Biochemist: What surface does this antibody Fv cover on Cmr5, the CRISPR type III-B/RAMP module-associated protein from Halanaerobiales?

The target sequence, possibly one domain of the protein, is: MENKNVSLQISAYSYKCITEISDKKYKAKYKTIAKKLGQMILKNGLIQTLVFLHSKNKDEHKQLIKHLVKWWEKTSRLDGSLVTKEIDYEDEEMSTANQKALEKVTQLSSKNYKLYTKESLKLSIWLARLADGMIADEE

The starting Fv is: VH: EVQLLESGPGLVKPSQTLSLTCTVSGGSVTAESEFFSWIRQHPGKGLEWIGYIYLGIHTTYNPSLKSRVAMSVDTSKNQFSLTLSSVTAADTAVYYCARTTKKKQAADIWGQGTLVTVSS VL: DIQMTQSPSSLSASVGDRVTIACRASQSGNFTLNWYQQKPGKAPKLLIYAASKLESGVPSRFSGSGSGTDFTLTISSVRPEDFATYFCQQYSLFSQTFGQGTKVDIK

Computed backbone of the complex, before any changes:
Amino acid sequence: MENKNVSLQISAYSYKCITEISDKKYKAKYKTIAKKLGQMILKNGLIQTLVFLHSKNKDEHKQLIKHLVKWWEKTSRLDGSLVTKEIDYEDEEMSTANQKALEKVTQLSSKNYKLYTKESLKLSIWLARLADGMIADEE
Amino acid sequence: EVQLLESGPGLVKPSQTLSLTCTVSGGSVTAESEFFSWIRQHPGKGLEWIGYIYLGIHTTYNPSLKSRVAMSVDTSKNQFSLTLSSVTAADTAVYYCARTTKKKQAADIWGQGTLVTVSS
Amino acid sequence: DIQMTQSPSSLSASVGDRVTIACRASQSGNFTLNWYQQKPGKAPKLLIYAASKLESGVPSRFSGSGSGTDFTLTISSVRPEDFATYFCQQYSLFSQTFGQGTKVDIK
Repeated sequence: MENKNVSLQISAYSYKCITEISDKKYKAKYKTIAKKLGQMILKNGLIQTLVFLHSKNKDEHKQLIKHLVKWWEKTSRLDGSLVTKEIDYEDEEMSTANQKALEKVTQLSSKNYKLYTKESLKLSIWLARLADGMIADEE
Repeated sequence: EVQLLESGPGLVKPSQTLSLTCTVSGGSVTAESEFFSWIRQHPGKGLEWIGYIYLGIHTTYNPSLKSRVAMSVDTSKNQFSLTLSSVTAADTAVYYCARTTKKKQAADIWGQGTLVTVSS
Repeated sequence: DIQMTQSPSSLSASVGDRVTIACRASQSGNFTLNWYQQKPGKAPKLLIYAASKLESGVPSRFSGSGSGTDFTLTISSVRPEDFATYFCQQYSLFSQTFGQGTKVDIK
């Protein structure tokens, strides 16, 4: 029951993310990086993945980091306040909010870092699936 | 080749709920890159998009109709359905189911359409 | 919300004439522009997608052009079977709007 409800929550959140970016000029580039997100996290870890995305800092990278951070805030499987407490994407520039999130992730305990990594991997599967199914490739 | 066929009652009384079903053959109602849509055509007016369902569970609706519309899928029958609540004479139209794809971003397959009249 | 306005609302043409139908969006956006043909008593049929790409099985006398807010469907040499109503559509995953239609009568 709870596992089914959690899968529906991740899927619904991911659908909202993809529809949000579907009218943006960068949608195809977001699709590309979203499909690679899980591999990047598995290979290099969450911190290094966030550092890479933040260093690139184009619209698609900024939006992908925001989608991860907002998921950490939303999911009941994490204490999202460890990262999101002082972040408000409505009142701050996205790059600034993303930088704060990255800094807080580097301060997580080993236990919490593993939990954030697992949640990010679960989200990455759904973002990749929905981006692949909903967003056309660039010509 | 995918084919679509609408079914449902042709006459509905005001304030009731309109219910229509589209049967999909030659393909799957949960296909990964396909969107299953309802579109209607009012007498003397153009076409109006109602909404679509994706993967049998994700819906997006025309904002003008969102409060009254629901869509669902029955995967065992390979069907998707529309309900429109609290109908008035303004909901009289020919209702089409249609398939759009990620690749074309256009409705390349349409059902034959079914006229629904809202009248006392 | 993007409104699509077609012009003219109707026209008459002789066989062999070049017919041009215009479609204008109320604002620019990241949408796909499609054209459909509808004959009386029938469902719409896709003619053109992505502004200029011809759907399989559609005769080459049909073509589409335009970008931004201004789009055109052209029939280079009208035939009797082209008597129909033509609709443009802007398409996105969150918004889809059709033009009001252009009726083409063949003399």

Structural biologist: It covers a mostly helical patch, where stretches near the two ends of the target sequence come together with their adjoining loops. I'll mark the antibody's heavy and light chain residues HC and LC, numbered sequentially along each chain. The structures and outcomes are all predictions, with no measurements behind them.

Biochemist: Each design alters the best so far, the incumbent. Is there any binding penalty from HC E32S?

Structural biologist: Yes, a penalty is predicted, so the starting design stays. HC E32, in CDR-H1, forms a salt bridge with target R129. Serine is shorter and uncharged, so losing that pairing is a plausible cause, but the variant can't be placed reliably on the target.

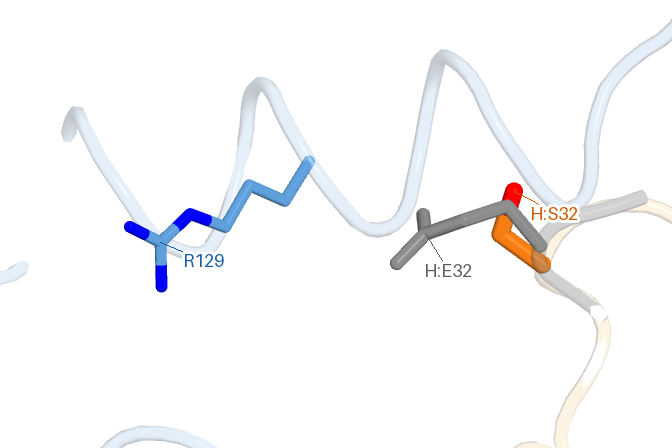
HC E32S beside target R129, with the old side chain gray, the new one orange and the target blue. Only one of the repeated predictions is pictured each time, with dashes for its possible hydrogen bonds; the discussion ignores those that don't recur across predictions.

Biochemist: Does HC H58F make a better binder?

Structural biologist: Yes, by prediction it does, and it becomes the incumbent. In CDR-H2, histidine hydrogen-bonds to target S11 and rests against S11 and Y15. Phenylalanine gives up the bond, keeps both neighbours and reaches target L130, which suggests the site prefers a nonpolar ring. Elsewhere, LC K53 gains a salt bridge with target E139.

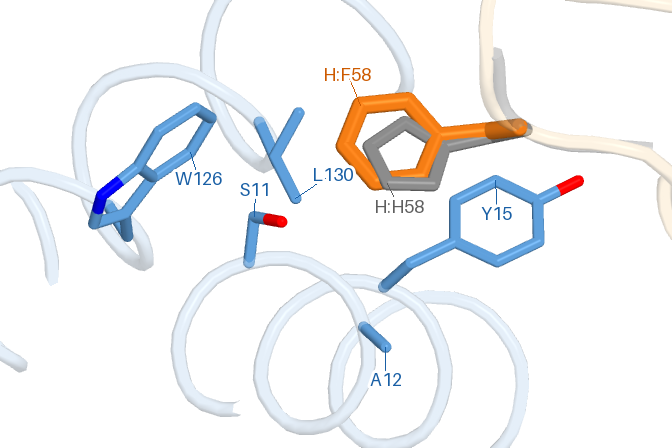
HC H58F with target S11, A12, Y15, W126 and L130.

Biochemist: Is HC F35S predicted to improve on that incumbent?

Structural biologist: No, it's a step backward. The CDR-H1 phenylalanine lies against target M134, whereas serine makes no lasting contact. HC K102 picks up packing against target G133, but that apparently can't replace a ring covering the greasy methionine.

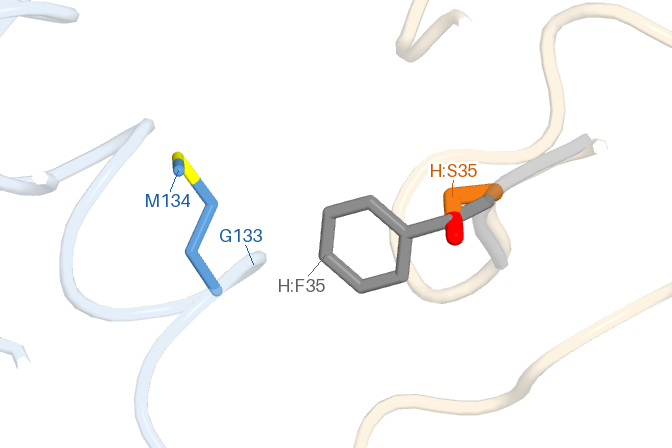
HC F35S with target G133 and M134.

Biochemist: Is HC F35R a gain-of-affinity change?

Structural biologist: No, predicted affinity falls sharply. Arginine is long enough to hydrogen-bond to the backbone of target G133, but the packing on M134 goes. A charge is probably costly beside that nonpolar side chain.

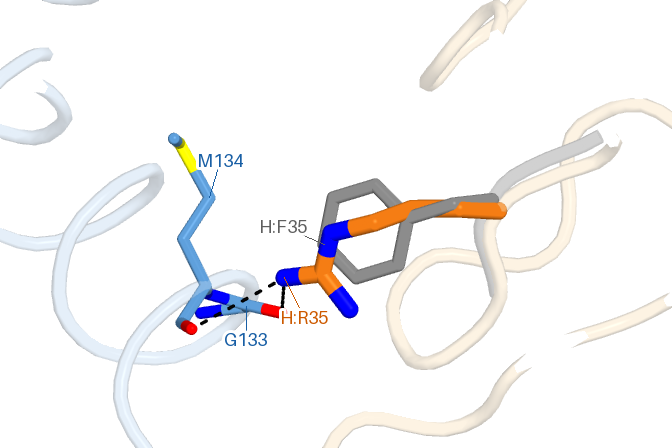
HC F35R with target G133 and M134.

Biochemist: Is HC F58S favourable or unfavourable for binding?

Structural biologist: Strongly unfavourable, as modelled. It removes the ring that touches target S11, Y15 and L130. Serine presumably leaves that patch uncovered, though there is no trustworthy bound arrangement to inspect.

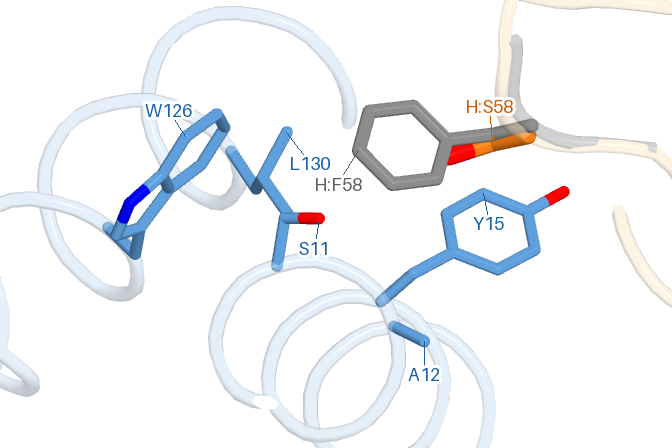
HC F58S, laid onto the earlier design's pose, with target S11, Y15, W126 and L130.

Biochemist: Should LC F94R be avoided?

Structural biologist: No, it greatly boosts predicted binding, and joins HC H58F in the incumbent. The CDR-L3 phenylalanine sits against target D23, an acid whose charge it can't complement. Arginine forms a salt bridge with D23, lies along target T19 and E20, and hydrogen-bonds to the E20 backbone. A long, positive side chain seems well matched to this acidic stretch. HC S33 also gains a hydrogen bond to the backbone of target G133.

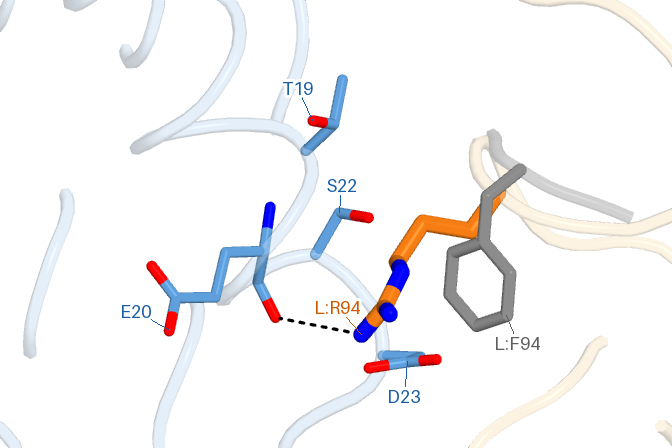
LC F94R with target T19, E20, S22 and D23.

Biochemist: Any binding penalty from HC Y54T?

Structural biologist: Yes, a large predicted one. In the incumbent, this CDR-H2 tyrosine hydrogen-bonds to the backbone of target G133 and leans on M134. Threonine does neither and only grazes target Y15. It has a hydroxyl too, but probably lacks the reach.

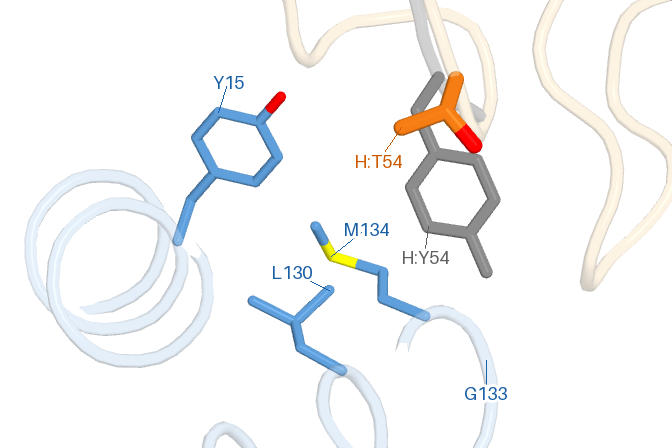
HC Y54T with target Y15, L130, G133 and M134.

Biochemist: Does HC F58I make the antibody a better binder?

Structural biologist: No, a much worse one is predicted. The incumbent's ring now contacts target W126 as well as S11, Y15 and L130. The isoleucine variant has no dependable placement, so I can only infer that being hydrophobic isn't enough, and that a broad, flat ring fits better than a branched chain.

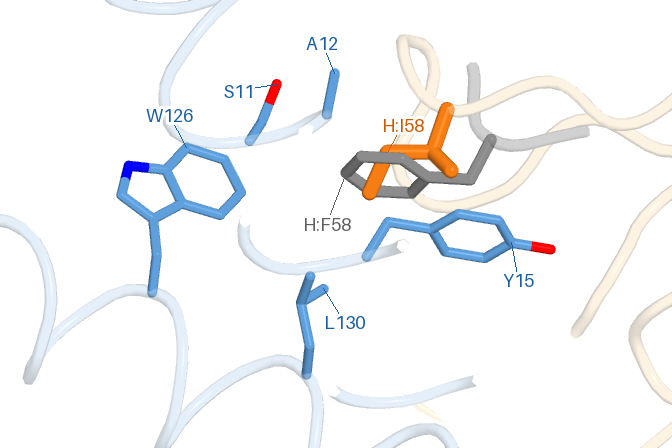
HC F58I with target S11, Y15, W126 and L130.

Biochemist: Would you expect HC Y54E to be an improvement on the incumbent?

Structural biologist: No, it's a predicted step backward. The tyrosine's contacts with target G133 and M134 give way to a salt bridge with target K74, and the antibody sits differently. The bridge thus belongs to another arrangement and can't be counted as an addition to the existing interface.

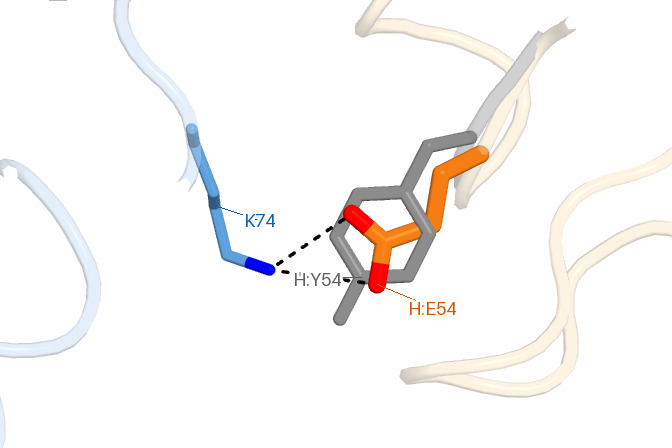
HC Y54E with target K74, the old binder laid onto the new pose.

Biochemist: Does HC T60P gain affinity?

Structural biologist: No, it reduces computed affinity greatly. This CDR-H2 threonine hydrogen-bonds to target Y15, while proline merely rests against it. HC S33 also loses its bond to target G133, and HC F58 its contact with target W126. Besides removing a hydroxyl, proline may distort the local backbone.

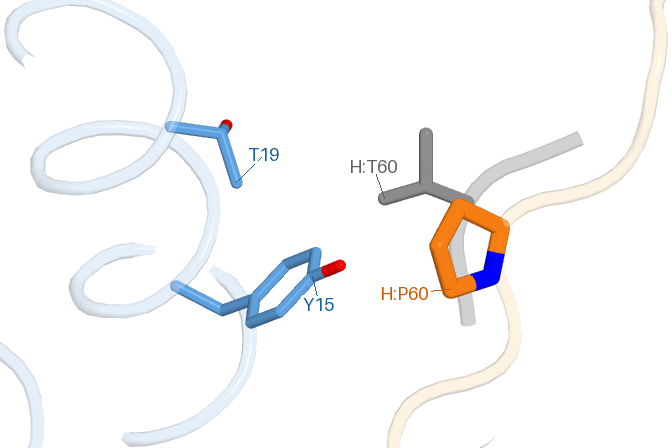
HC T60P with target Y15 and T19.

Biochemist: Tell me whether HC F58E is favourable or unfavourable.

Structural biologist: Very unfavourable, by prediction. Glutamate hydrogen-bonds to target S11, as the original histidine does, and still touches Y15, but the contacts with W126 and L130 disappear. New packing between HC Y54 and target Y15 doesn't rescue it. Covering the nonpolar residues seems to matter more than bonding to the serine.

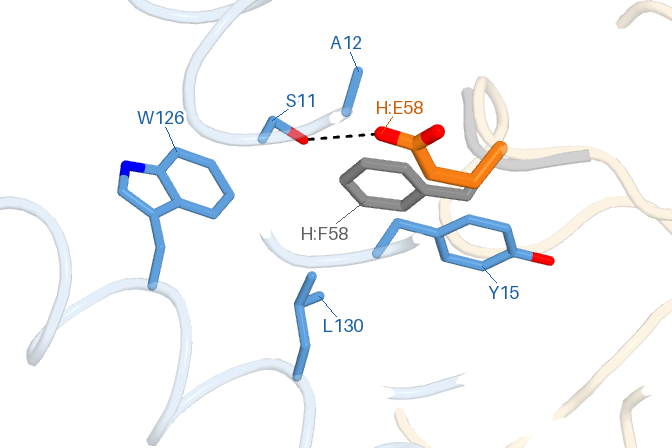
HC F58E with target S11, Y15, W126 and L130.

Biochemist: Is HC Q105F a change to avoid?

Structural biologist: Yes, predicted binding drops. The CDR-H3 glutamine only brushes target K27 and A136, and phenylalanine settles against A136. At target G133, HC Y54 gains packing while HC S33 loses its hydrogen bond. These mixed shifts don't clearly explain the drop.

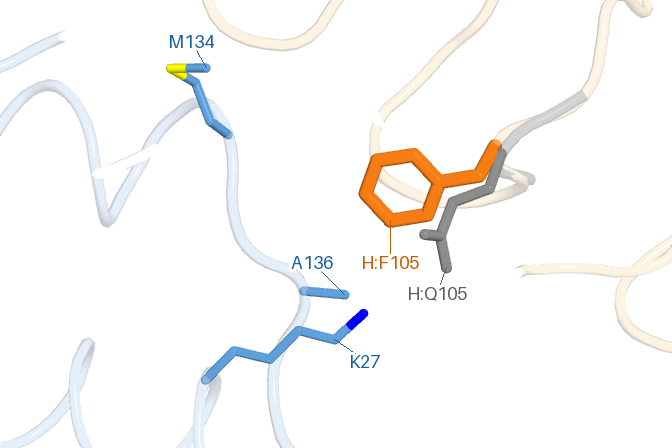
HC Q105F with target K27, M134 and A136.

Biochemist: Does HC Y54F carry any binding penalty?

Structural biologist: Yes, it carries a modelled penalty. The ring still meets target M134 and lies against G133, but without the hydroxyl it can't form the hydrogen bond to the G133 backbone. The loss is smaller than with threonine, suggesting that ring and hydroxyl both contribute.

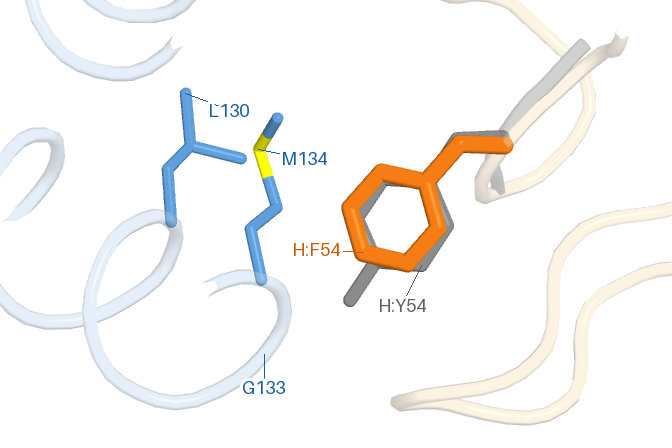
HC Y54F with target L130, G133 and M134.

Biochemist: Is the HC T60G design a better binder?

Structural biologist: No, it's expected to be far worse. Glycine loses the side-chain hydrogen bond and scarcely reaches target Y15. The backbone of HC T59 bonds to Y15 instead, and HC Y54 gains packing on target G133, but the HC S33 bond to G133 and the HC F58 contact with target W126 both go. Threonine may help hold its neighbours in place.

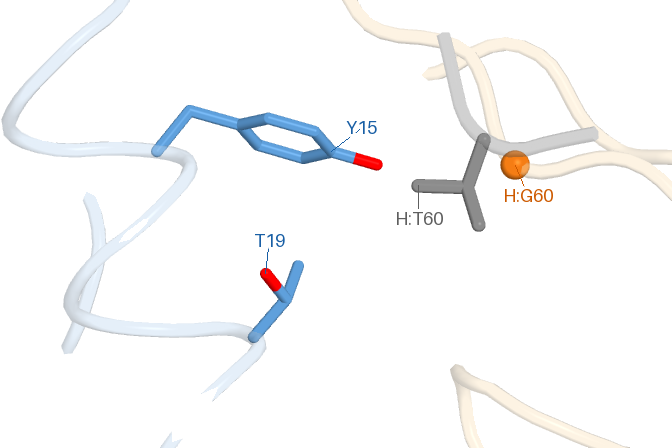
HC T60G with target Y15 and T19.

Biochemist: Is HC T60W predicted to improve on the incumbent?

Structural biologist: No, it's a long step backward. Tryptophan presses against target Y15 and T19, and the HC T59 backbone again bonds to Y15, but threonine's own bond is gone. Three very different replacements share that loss, which points to a need for a small hydrogen-bonding side chain.

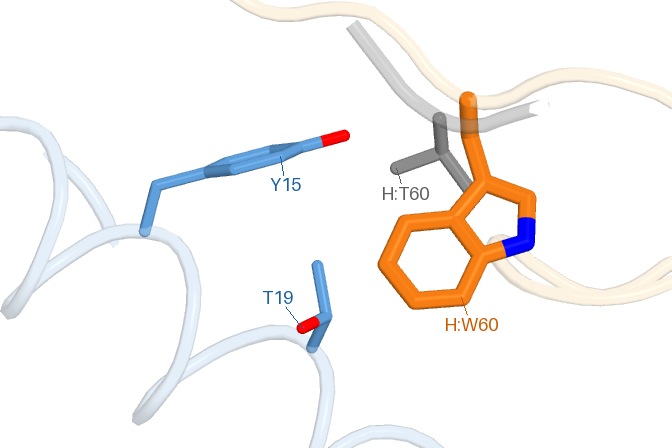
HC T60W with target Y15 and T19.

Biochemist: Is HC L55P a gain-of-affinity change?

Structural biologist: No, modelled affinity falls steeply. This CDR-H2 leucine only skims target L130, and proline has no persistent contact. However, HC Y52 loses its hydrogen bond to target Y15, and HC F58 parts from target W126. Proline probably reshapes the loop that presents them.

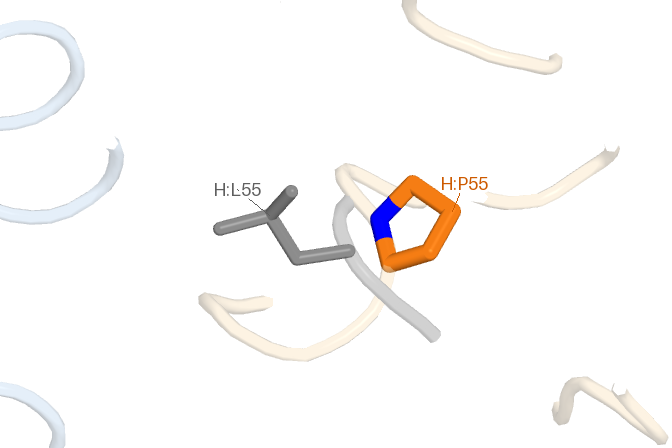
HC L55P, the old binder laid onto the new pose, with no target residue near enough to draw.

Biochemist: And is HC F35Y favourable or unfavourable?

Structural biologist: Unfavourable in the prediction. Tyrosine trades phenylalanine's packing on target M134 for a hydrogen bond to the G133 backbone. Serine and arginine lose that packing too, so it is the likely common cause.

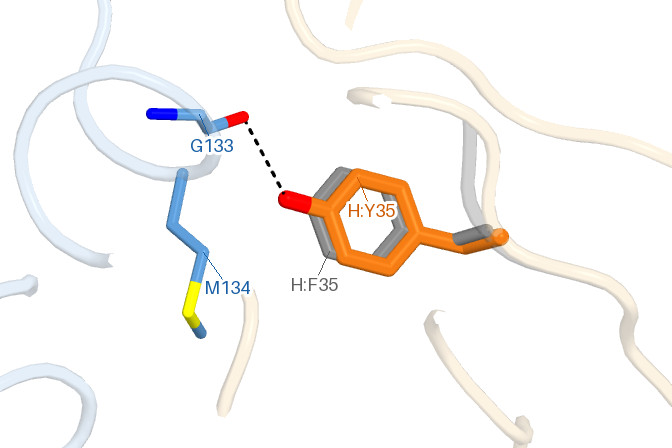
HC F35Y with target G133 and M134.

Biochemist: Which design comes out best overall?

Structural biologist: The one carrying HC H58F and LC F94R. It is predicted to bind far better than the start, and its interface is modelled with confidence.

Its sequence is: VH: EVQLLESGPGLVKPSQTLSLTCTVSGGSVTAESEFFSWIRQHPGKGLEWIGYIYLGIFTTYNPSLKSRVAMSVDTSKNQFSLTLSSVTAADTAVYYCARTTKKKQAADIWGQGTLVTVSS VL: DIQMTQSPSSLSASVGDRVTIACRASQSGNFTLNWYQQKPGKAPKLLIYAASKLESGVPSRFSGSGSGTDFTLTISSVRPEDFATYFCQQYSLRSQTFGQGTKVDIK

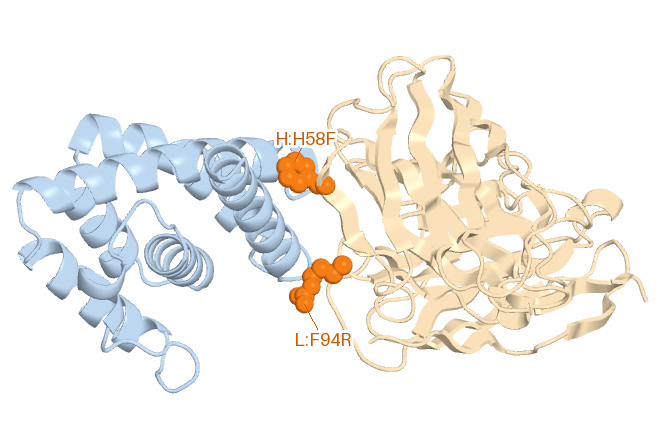
The whole final complex, with the target pale blue, the binder pale orange and the side chains from HC H58F and LC F94R as orange spheres.

Biochemist: So what does this target want from a binder?

Structural biologist: The predictions favour a nonpolar aromatic ring at HC 58, over target S11, Y15, W126 and L130, with HC Y52 and the small HC T60 hydrogen-bonding to Y15. At the target's acidic E20 and D23, they favour a long, positive side chain at LC 94. Around target G133 and M134, they prefer phenylalanine at HC 35 for packing, and tyrosine at HC 54 for both packing and a bond to the backbone.

HC K102 and LC L93 also touch target M134, LC N30 meets target D23 and K24, and LC K53 pairs with target E139, though no design tests these positions. Glutamate at HC 32 is preferred to serine in the starting design, but in the final one it lies against target G133 without the R129 salt bridge, so its role is less certain.

The predictions argue against small or charged replacements for the aromatics at HC 35, 54 and 58, isoleucine at HC 58, phenylalanine at HC 105, proline at HC 55, and giving up the hydroxyl at HC 60. On this surface, they don't favour gaining a hydrogen bond at the cost of packing against target M134, W126 or L130.